# A nanobody against the KH-like domain of Der

## The starting interface

The starting design is a nanobody (VHH) that sits on a largely helical face of its target, the KH-like domain of the GTPase Der from Roseobacter denitrificans. All structures and binding changes here are computed, not measured.

Target sequence: RRVTTAQLNRWLAGMLEAHPPPAPQGKRIKLRYMTQAKTRPPGFVVMCSHPDKVPDSYNRYLVNGLRLDFDMPGTPIRLWMRGQNDA

Starting design: EVQLVESGGGLVQPGRSLTLSCAASGFTVRRAKMGWYRQAPGKQRELVAAIVGSTIRYADSVKGRFTISRDNAKNSIYLQMNSLRPEDTALYYCAAVIYPKDGALYWGQGTQVTVSS

Structure prediction before any mutation:
């Protein structure tokens, strides 16, 4: 299944509005944008400021949000966090 | 314990309206990622509508006819279904992704909607 970059980023904005990422040690984690890298199985990349600091529970939140919104319940989904410079 | 309980299903004639309810317990619906899915016999489960914060999505097949809403005081979400068609016949499920508790996806048991001439 392929999801457009526009759909992903509108979806991501809603997820962030409801629950911003935690700020471990006061450092804000910024999720900048998201793309789909693979389709079999679906794989997504999130560009973010501190990829190694995103908690596992937040990762699950995003993965299961994708399952809900894009008709992927029970589908293996890969999600990768990648570093990015602040804008 | 997390529970989702759907209600409001039934048998209705084409062109009529129906409101489904999903009562949540064990978490608050205010910030939860939630939605309605449906499954017709012999078909795959499909998204109907989803909500998180102020963001709402609808399946193309129901846009303009169905409305998802949230009532934080009753800790519930609803699906207003107008202009019902026989092809809307399905078992309708409520679903939620719960954070910060565990980030897991939870499902209700479903409520049957049958649209029959």
């Amino acid at each position: 299944r392929r999801v457009t970059t526009a759909q992903l980023n509108r979806w991501l904005a809603g997820m962030l509005e409801a629950h911003p990422p935690p700020a471990p040690q006061g450092k804000r984690i910024k999720l900048r944008y998201m793309t789909q890298a693979k389709t079999r199985p679906p794989g997504f990349v999130v560009m973010c400021s501190h990829p190694d600091k995103v908690p596992d529970s937040y990762n699950r939140y995003l993965v299961n949000g994708l399952r809900l919104d894009f008709d992927m319940p029970g589908t293996p989904i890969r999600l990768w966090m990648r570093g990015q410079n602040d804008a | 314990e997390v529970q989702l309980v759907e209600s409001g299903g039934g048998l209705v004639q084409p062109g009529r309206s129906l409101t489904l309810s999903c009562a949540a317990s064990g978490f608050t619906v205010r910030r939860a990622k939630m939605g309605w899915y449906r499954q017709a016999p012999g078909k795959q489960r499909e998204l109907v509508a989803a909500i998180v914060g102020s963001t709402i999505r609808y399946a193309d097949s129901v846009k303009g006819r169905f409305t998802i809403s949230r009532d934080n005081a009753k800790n519930s979400i609803y699906l207003q279904m107008n202009s019902l068609r026989p092809e809307d016949t399905a078992l309708y499920y409520c679903a939620a992704v719960i954070y910060p508790k565990d980030g897991a996806l939870y499902w209700g048991q479903g409520t049957q909607v049958t649209v029959s001439s």

Numbering is sequential along each chain, with no antibody scheme. In CDR1, R31 lies against target A18 and H19, while K33 rests on target M15 and L68 and forms a salt bridge with D69. CDR2 meets target G14, M15, E17, D69 and F70. CDR3 covers target H19 and the helix from S57 to N64. Framework residues Y37, L47 and W107 meet the target between R67 and P73.

Each variant makes one substitution in the template, the best design so far.

## CDR3 and the helix around target Y61

Scoring of V97M against the target places its predicted binding far below the template's. Valine packs against target Y61 and N64, and methionine also reaches G65. Elsewhere, binder R31 loses its packing on target A18 and H19, and binder R57 comes near the like charge of target R1. The longer side chain may fit poorly against the helix and shift the binder.

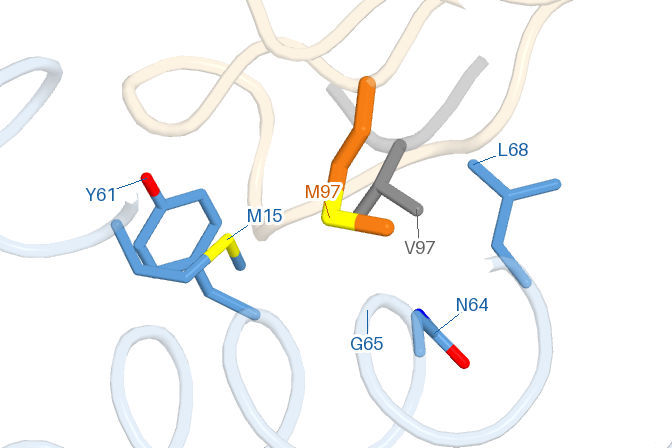
V97M beside target Y61, N64 and G65, with the old side chain in gray, the new one in orange and target residues in blue. In every panel, a dashed line is a polar contact in that particular model; a bond that most other predictions lack is treated as absent in the text.

## CDR1 and CDR2 around target G14 and D69

The T55V variant is set against the template, and its modelled binding is indistinguishable. Threonine only grazes target R10, G14 and E17, whereas the similarly sized, nonpolar valine settles against R10 and G14. The added packing brings no clear benefit.

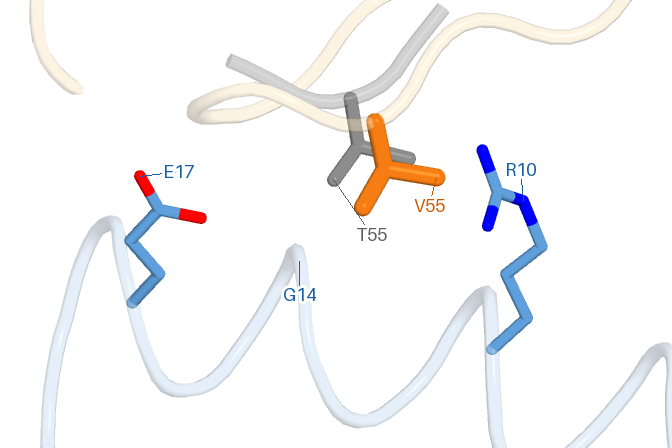
T55V with target R10, G14 and E17.

With K33Y in place, predicted binding is weaker than for the template. Tyrosine keeps the contacts with target M15 and L68 and reaches G65, but replaces the salt bridge to D69 with packing and hydrogen bonds. Binder V52 and R57 lose their packing on target G14 and F70, respectively. The ring's gains apparently do not cover these losses.

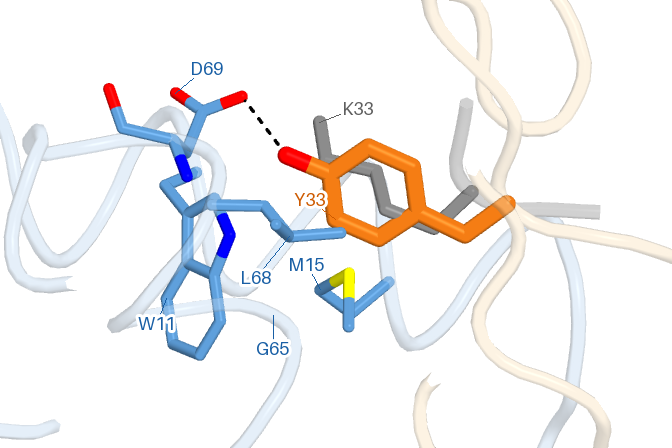
K33Y with target M15, G65, L68 and D69.

Scoring of V52Y puts its expected binding level with the template's. Like valine, tyrosine lies on target G14 and M15, and it adds a hydrogen bond to D69. Losses elsewhere, including binder K33's contact with target L68, may offset that bond. The starting design remains the template.

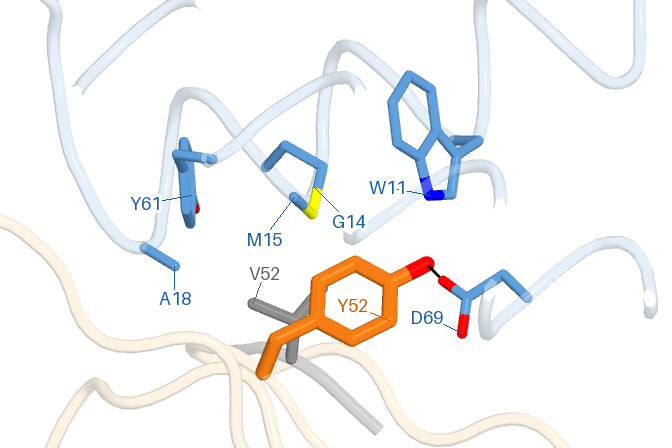
V52Y with target G14, M15 and D69.

## CDR3 near target L68 and H19

Set against the template, the L105A variant has superior predicted binding. Leucine rests on target N64, whereas alanine meets L68. Binder K33 gains packing on target D69, and binder T55 gains a hydrogen bond to the backbone of target R10, though some other contacts lapse. The smaller side chain may let the binder seat more favorably. L105A is carried forward.

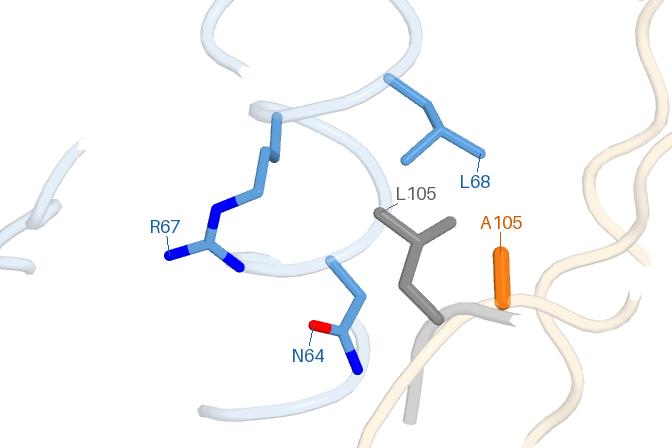
L105A with target N64, R67 and L68.

With P100E added, computed binding is stronger than for the template. Proline only brushes target S57, while glutamate forms a hydrogen bond with target H19. Binder Y99 loses a hydrogen bond to target S57. The gain plausibly comes from the carboxylate pairing with histidine, although removing proline may also relax the loop. The template now carries L105A and P100E.

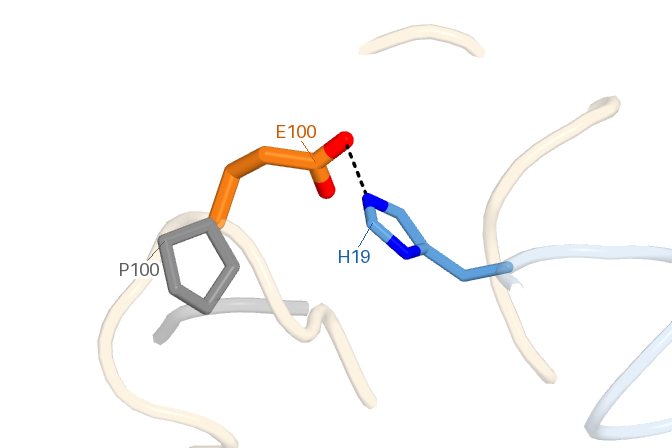
P100E with target H19.

## CDR1 and CDR2 from target R10 to H19 and D69

Scoring of T55V on this template predicts about the same binding. Threonine's hydrogen bond to the backbone of target R10 gives way to valine's packing on R10 and G14, apparently an even trade.

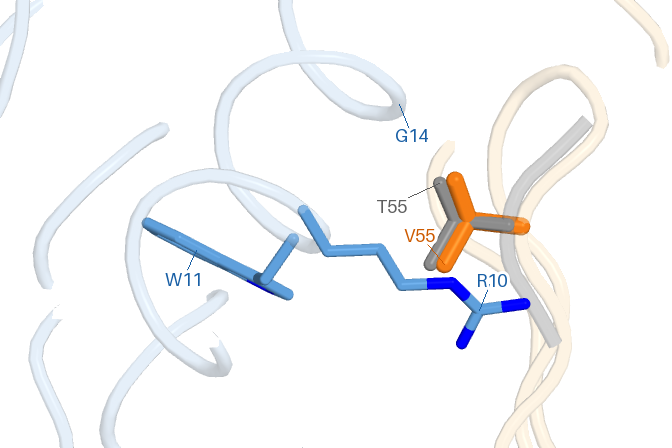
T55V with target R10, W11 and G14.

The R31T variant is compared with the template, and the two are indistinguishable in predicted binding. Arginine hydrogen-bonds to target H19, while the shorter threonine hardly reaches A18, H19 or Y61. The arginine's bond therefore seems to contribute little.

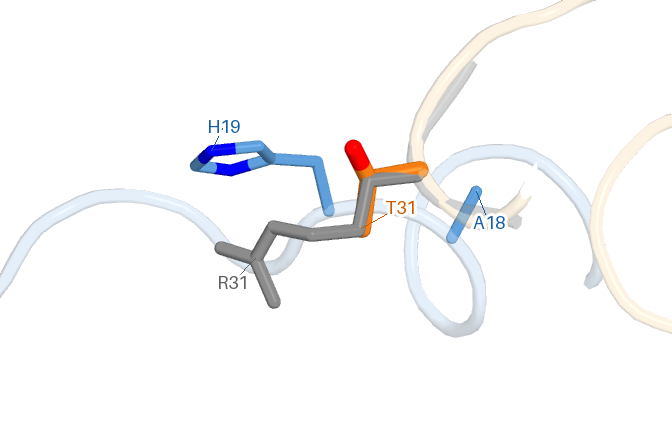
R31T with target A18 and H19.

With K33W in place, binding is predicted to be stronger than for the template. Tryptophan keeps lysine's packing on target M15, L68 and D69, and exchanges the D69 salt bridge for a hydrogen bond. Relative to the template, binder R57 gains a salt bridge with target D69, binder Y37 a hydrogen bond to the backbone of target L68, and binder L47 packing on target D71.

The broad indole may suit the nonpolar patch while its NH satisfies the aspartate. An aromatic ring alone seems insufficient, since tyrosine fares worse than lysine, albeit on an earlier template. K33W is carried forward.

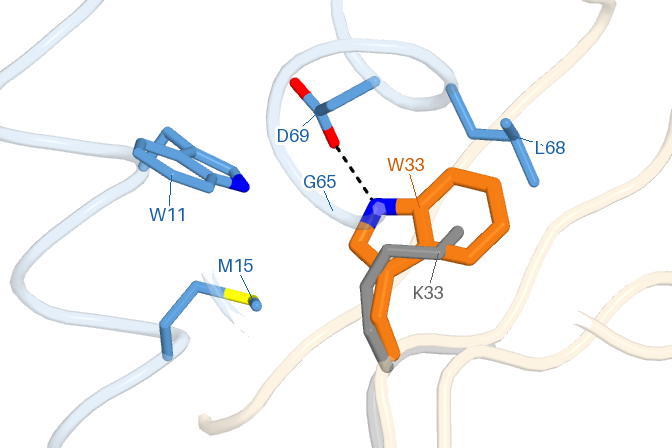
K33W with target W11, M15, L68 and D69.

Scoring of T55V alongside binder W33 places its modelled binding level with the template's. Valine again trades the backbone hydrogen bond to target R10 for packing on R10 and G14, and binder L47 picks up contact with target D69. Threonine stays.

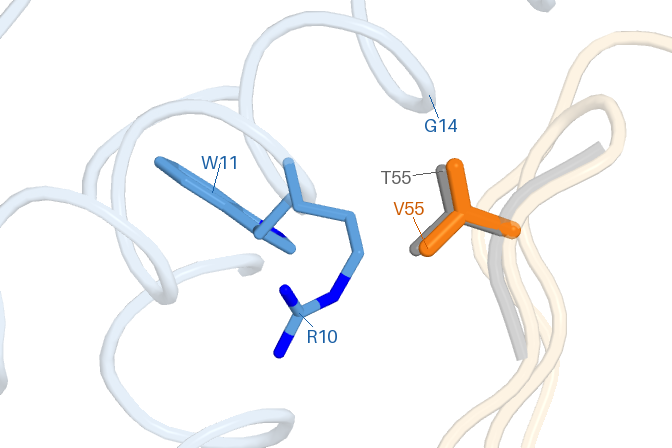
T55V beside target R10, W11 and G14.

## CDR3 along target R60 and N64

Set against the template, the D102E variant shows no clear difference in computed binding. Both acids form a salt bridge with target R60 and hydrogen-bond to it through their own backbone, so the extra methylene seems easily accommodated.

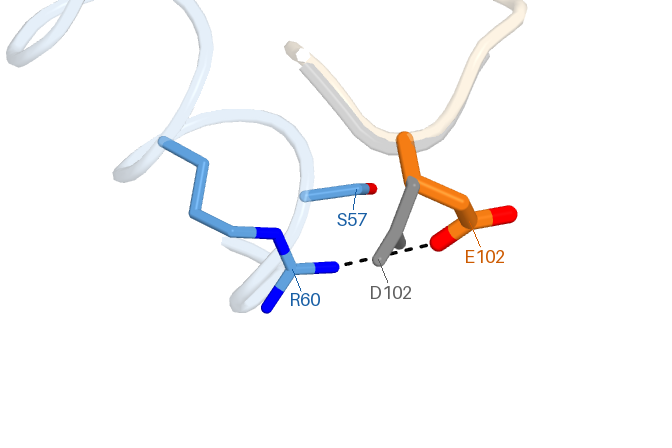
D102E with target S57 and R60.

With G103L in place, expected binding is about the same as for the template. Glycine's backbone hydrogen bond to target N64 disappears, and leucine finds no lasting partner. Binder E100 loses its hydrogen bond to target H19 and binder D102 its backbone bond to target R60. New contacts, including binder V97 with target L68 and binder Y99 with target S57, may compensate.

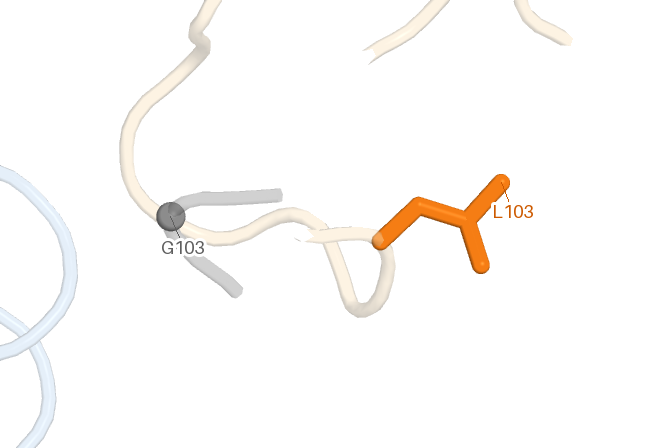
G103L with the old binder laid onto the new pose and no target residue close enough to draw.

## CDR2 and CDR1 near target W11 and D69

Scoring of T55D leaves predicted binding level with the template's. Aspartate gives up the hydrogen bond to the backbone of target R10 and lies against R10 and W11. It also sits near the negative charge of target D69, which may cancel any benefit from that packing.

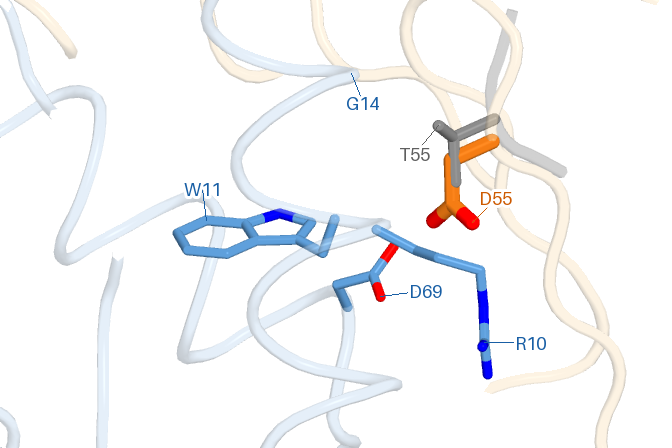
T55D with target R10, W11, G14 and D69.

The W33R variant is set against the template, and its modelled binding is inferior. Arginine keeps contact with target M15 and forms a salt bridge with D69, but loses tryptophan's packing on L68. Binder Y37 also loses its hydrogen bond to the backbone of target L68, and binder L47 its hold on target D71. Charge pairing appears not to replace the indole's fit, and W33 stays.

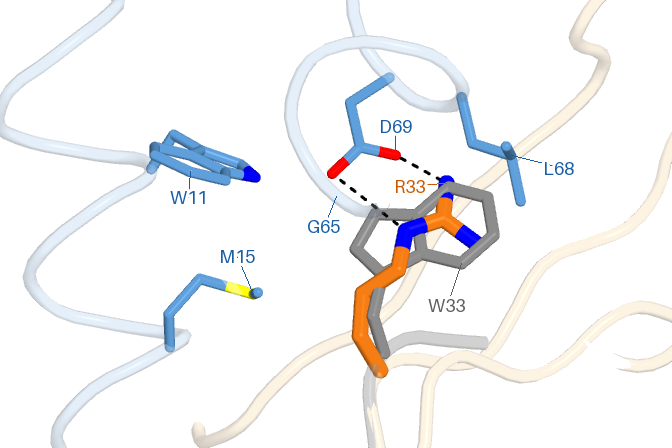
W33R with target M15, L68 and D69.

## CDR3 beside target R60 and L68

With D102G in place, predicted binding is about the same as for the template. The salt bridge to target R60 goes, but the backbone hydrogen bond remains, suggesting that the charge matters little here.

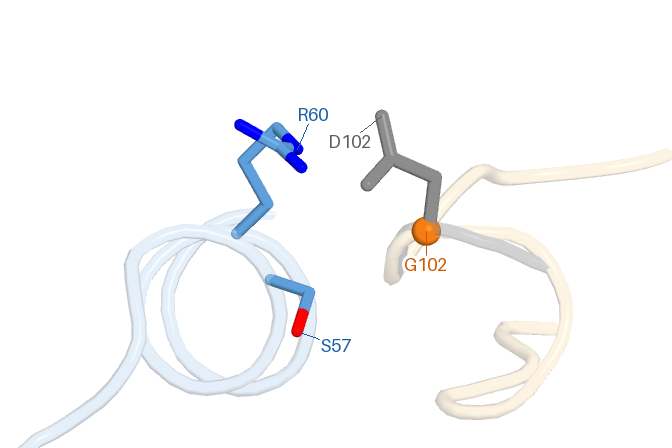
D102G with target S57 and R60.

Scoring of A95N places its computed binding level with the template's. Alanine and asparagine both only skim target L68, and the polar amide gains no target partner.

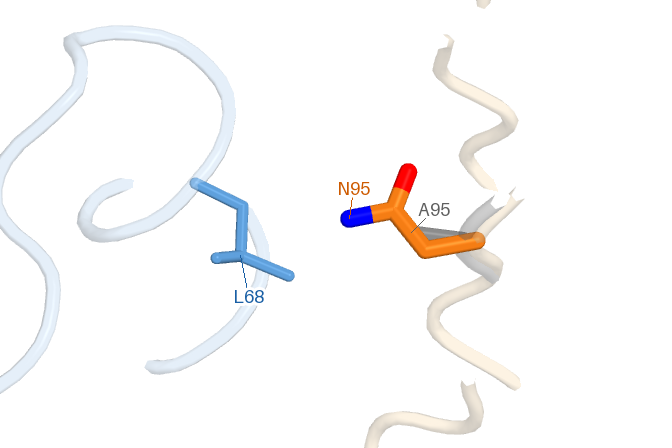
A95N with target L68.

## The whole interface

The best design combines K33W, P100E and L105A. Its predicted binding is far better than that of the starting design, and its interface is modelled with confidence.

Final design: EVQLVESGGGLVQPGRSLTLSCAASGFTVRRAWMGWYRQAPGKQRELVAAIVGSTIRYADSVKGRFTISRDNAKNSIYLQMNSLRPEDTALYYCAAVIYEKDGAAYWGQGTQVTVSS

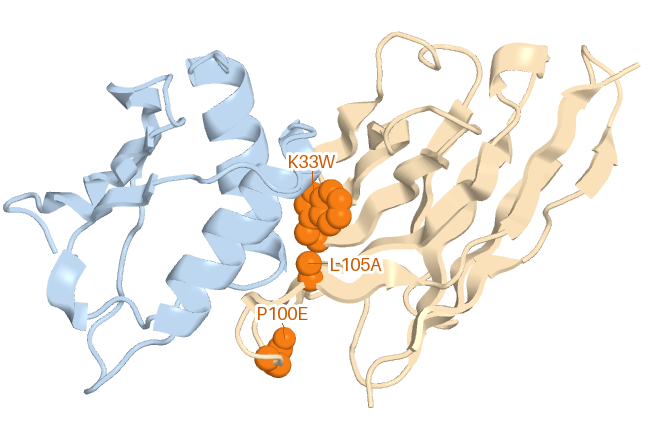
The final complex, with the target in pale blue, the binder in pale orange and the side chains changed from the start as orange spheres.

The predictions favor tryptophan at binder position 33, covering target M15 and L68 while hydrogen-bonding to D69. Binder Y37, L47, R57 and W107 support it along target L68 to D71. In CDR3, they favor a compact valine at 97 against the target helix, a glutamate at 100 that reaches target H19, and a small alanine at 105. Binder Y99 spreads across target H19, P22, S57, Y58 and Y61, although no variant tests it.

Binder positions 31, 52, 55, 95, 102 and 103 tolerate the substitutions tried without a clear predicted gain, even where contacts are added. The predictions argue against the longer methionine at binder position 97, and against tyrosine or a positively charged side chain in place of tryptophan at 33.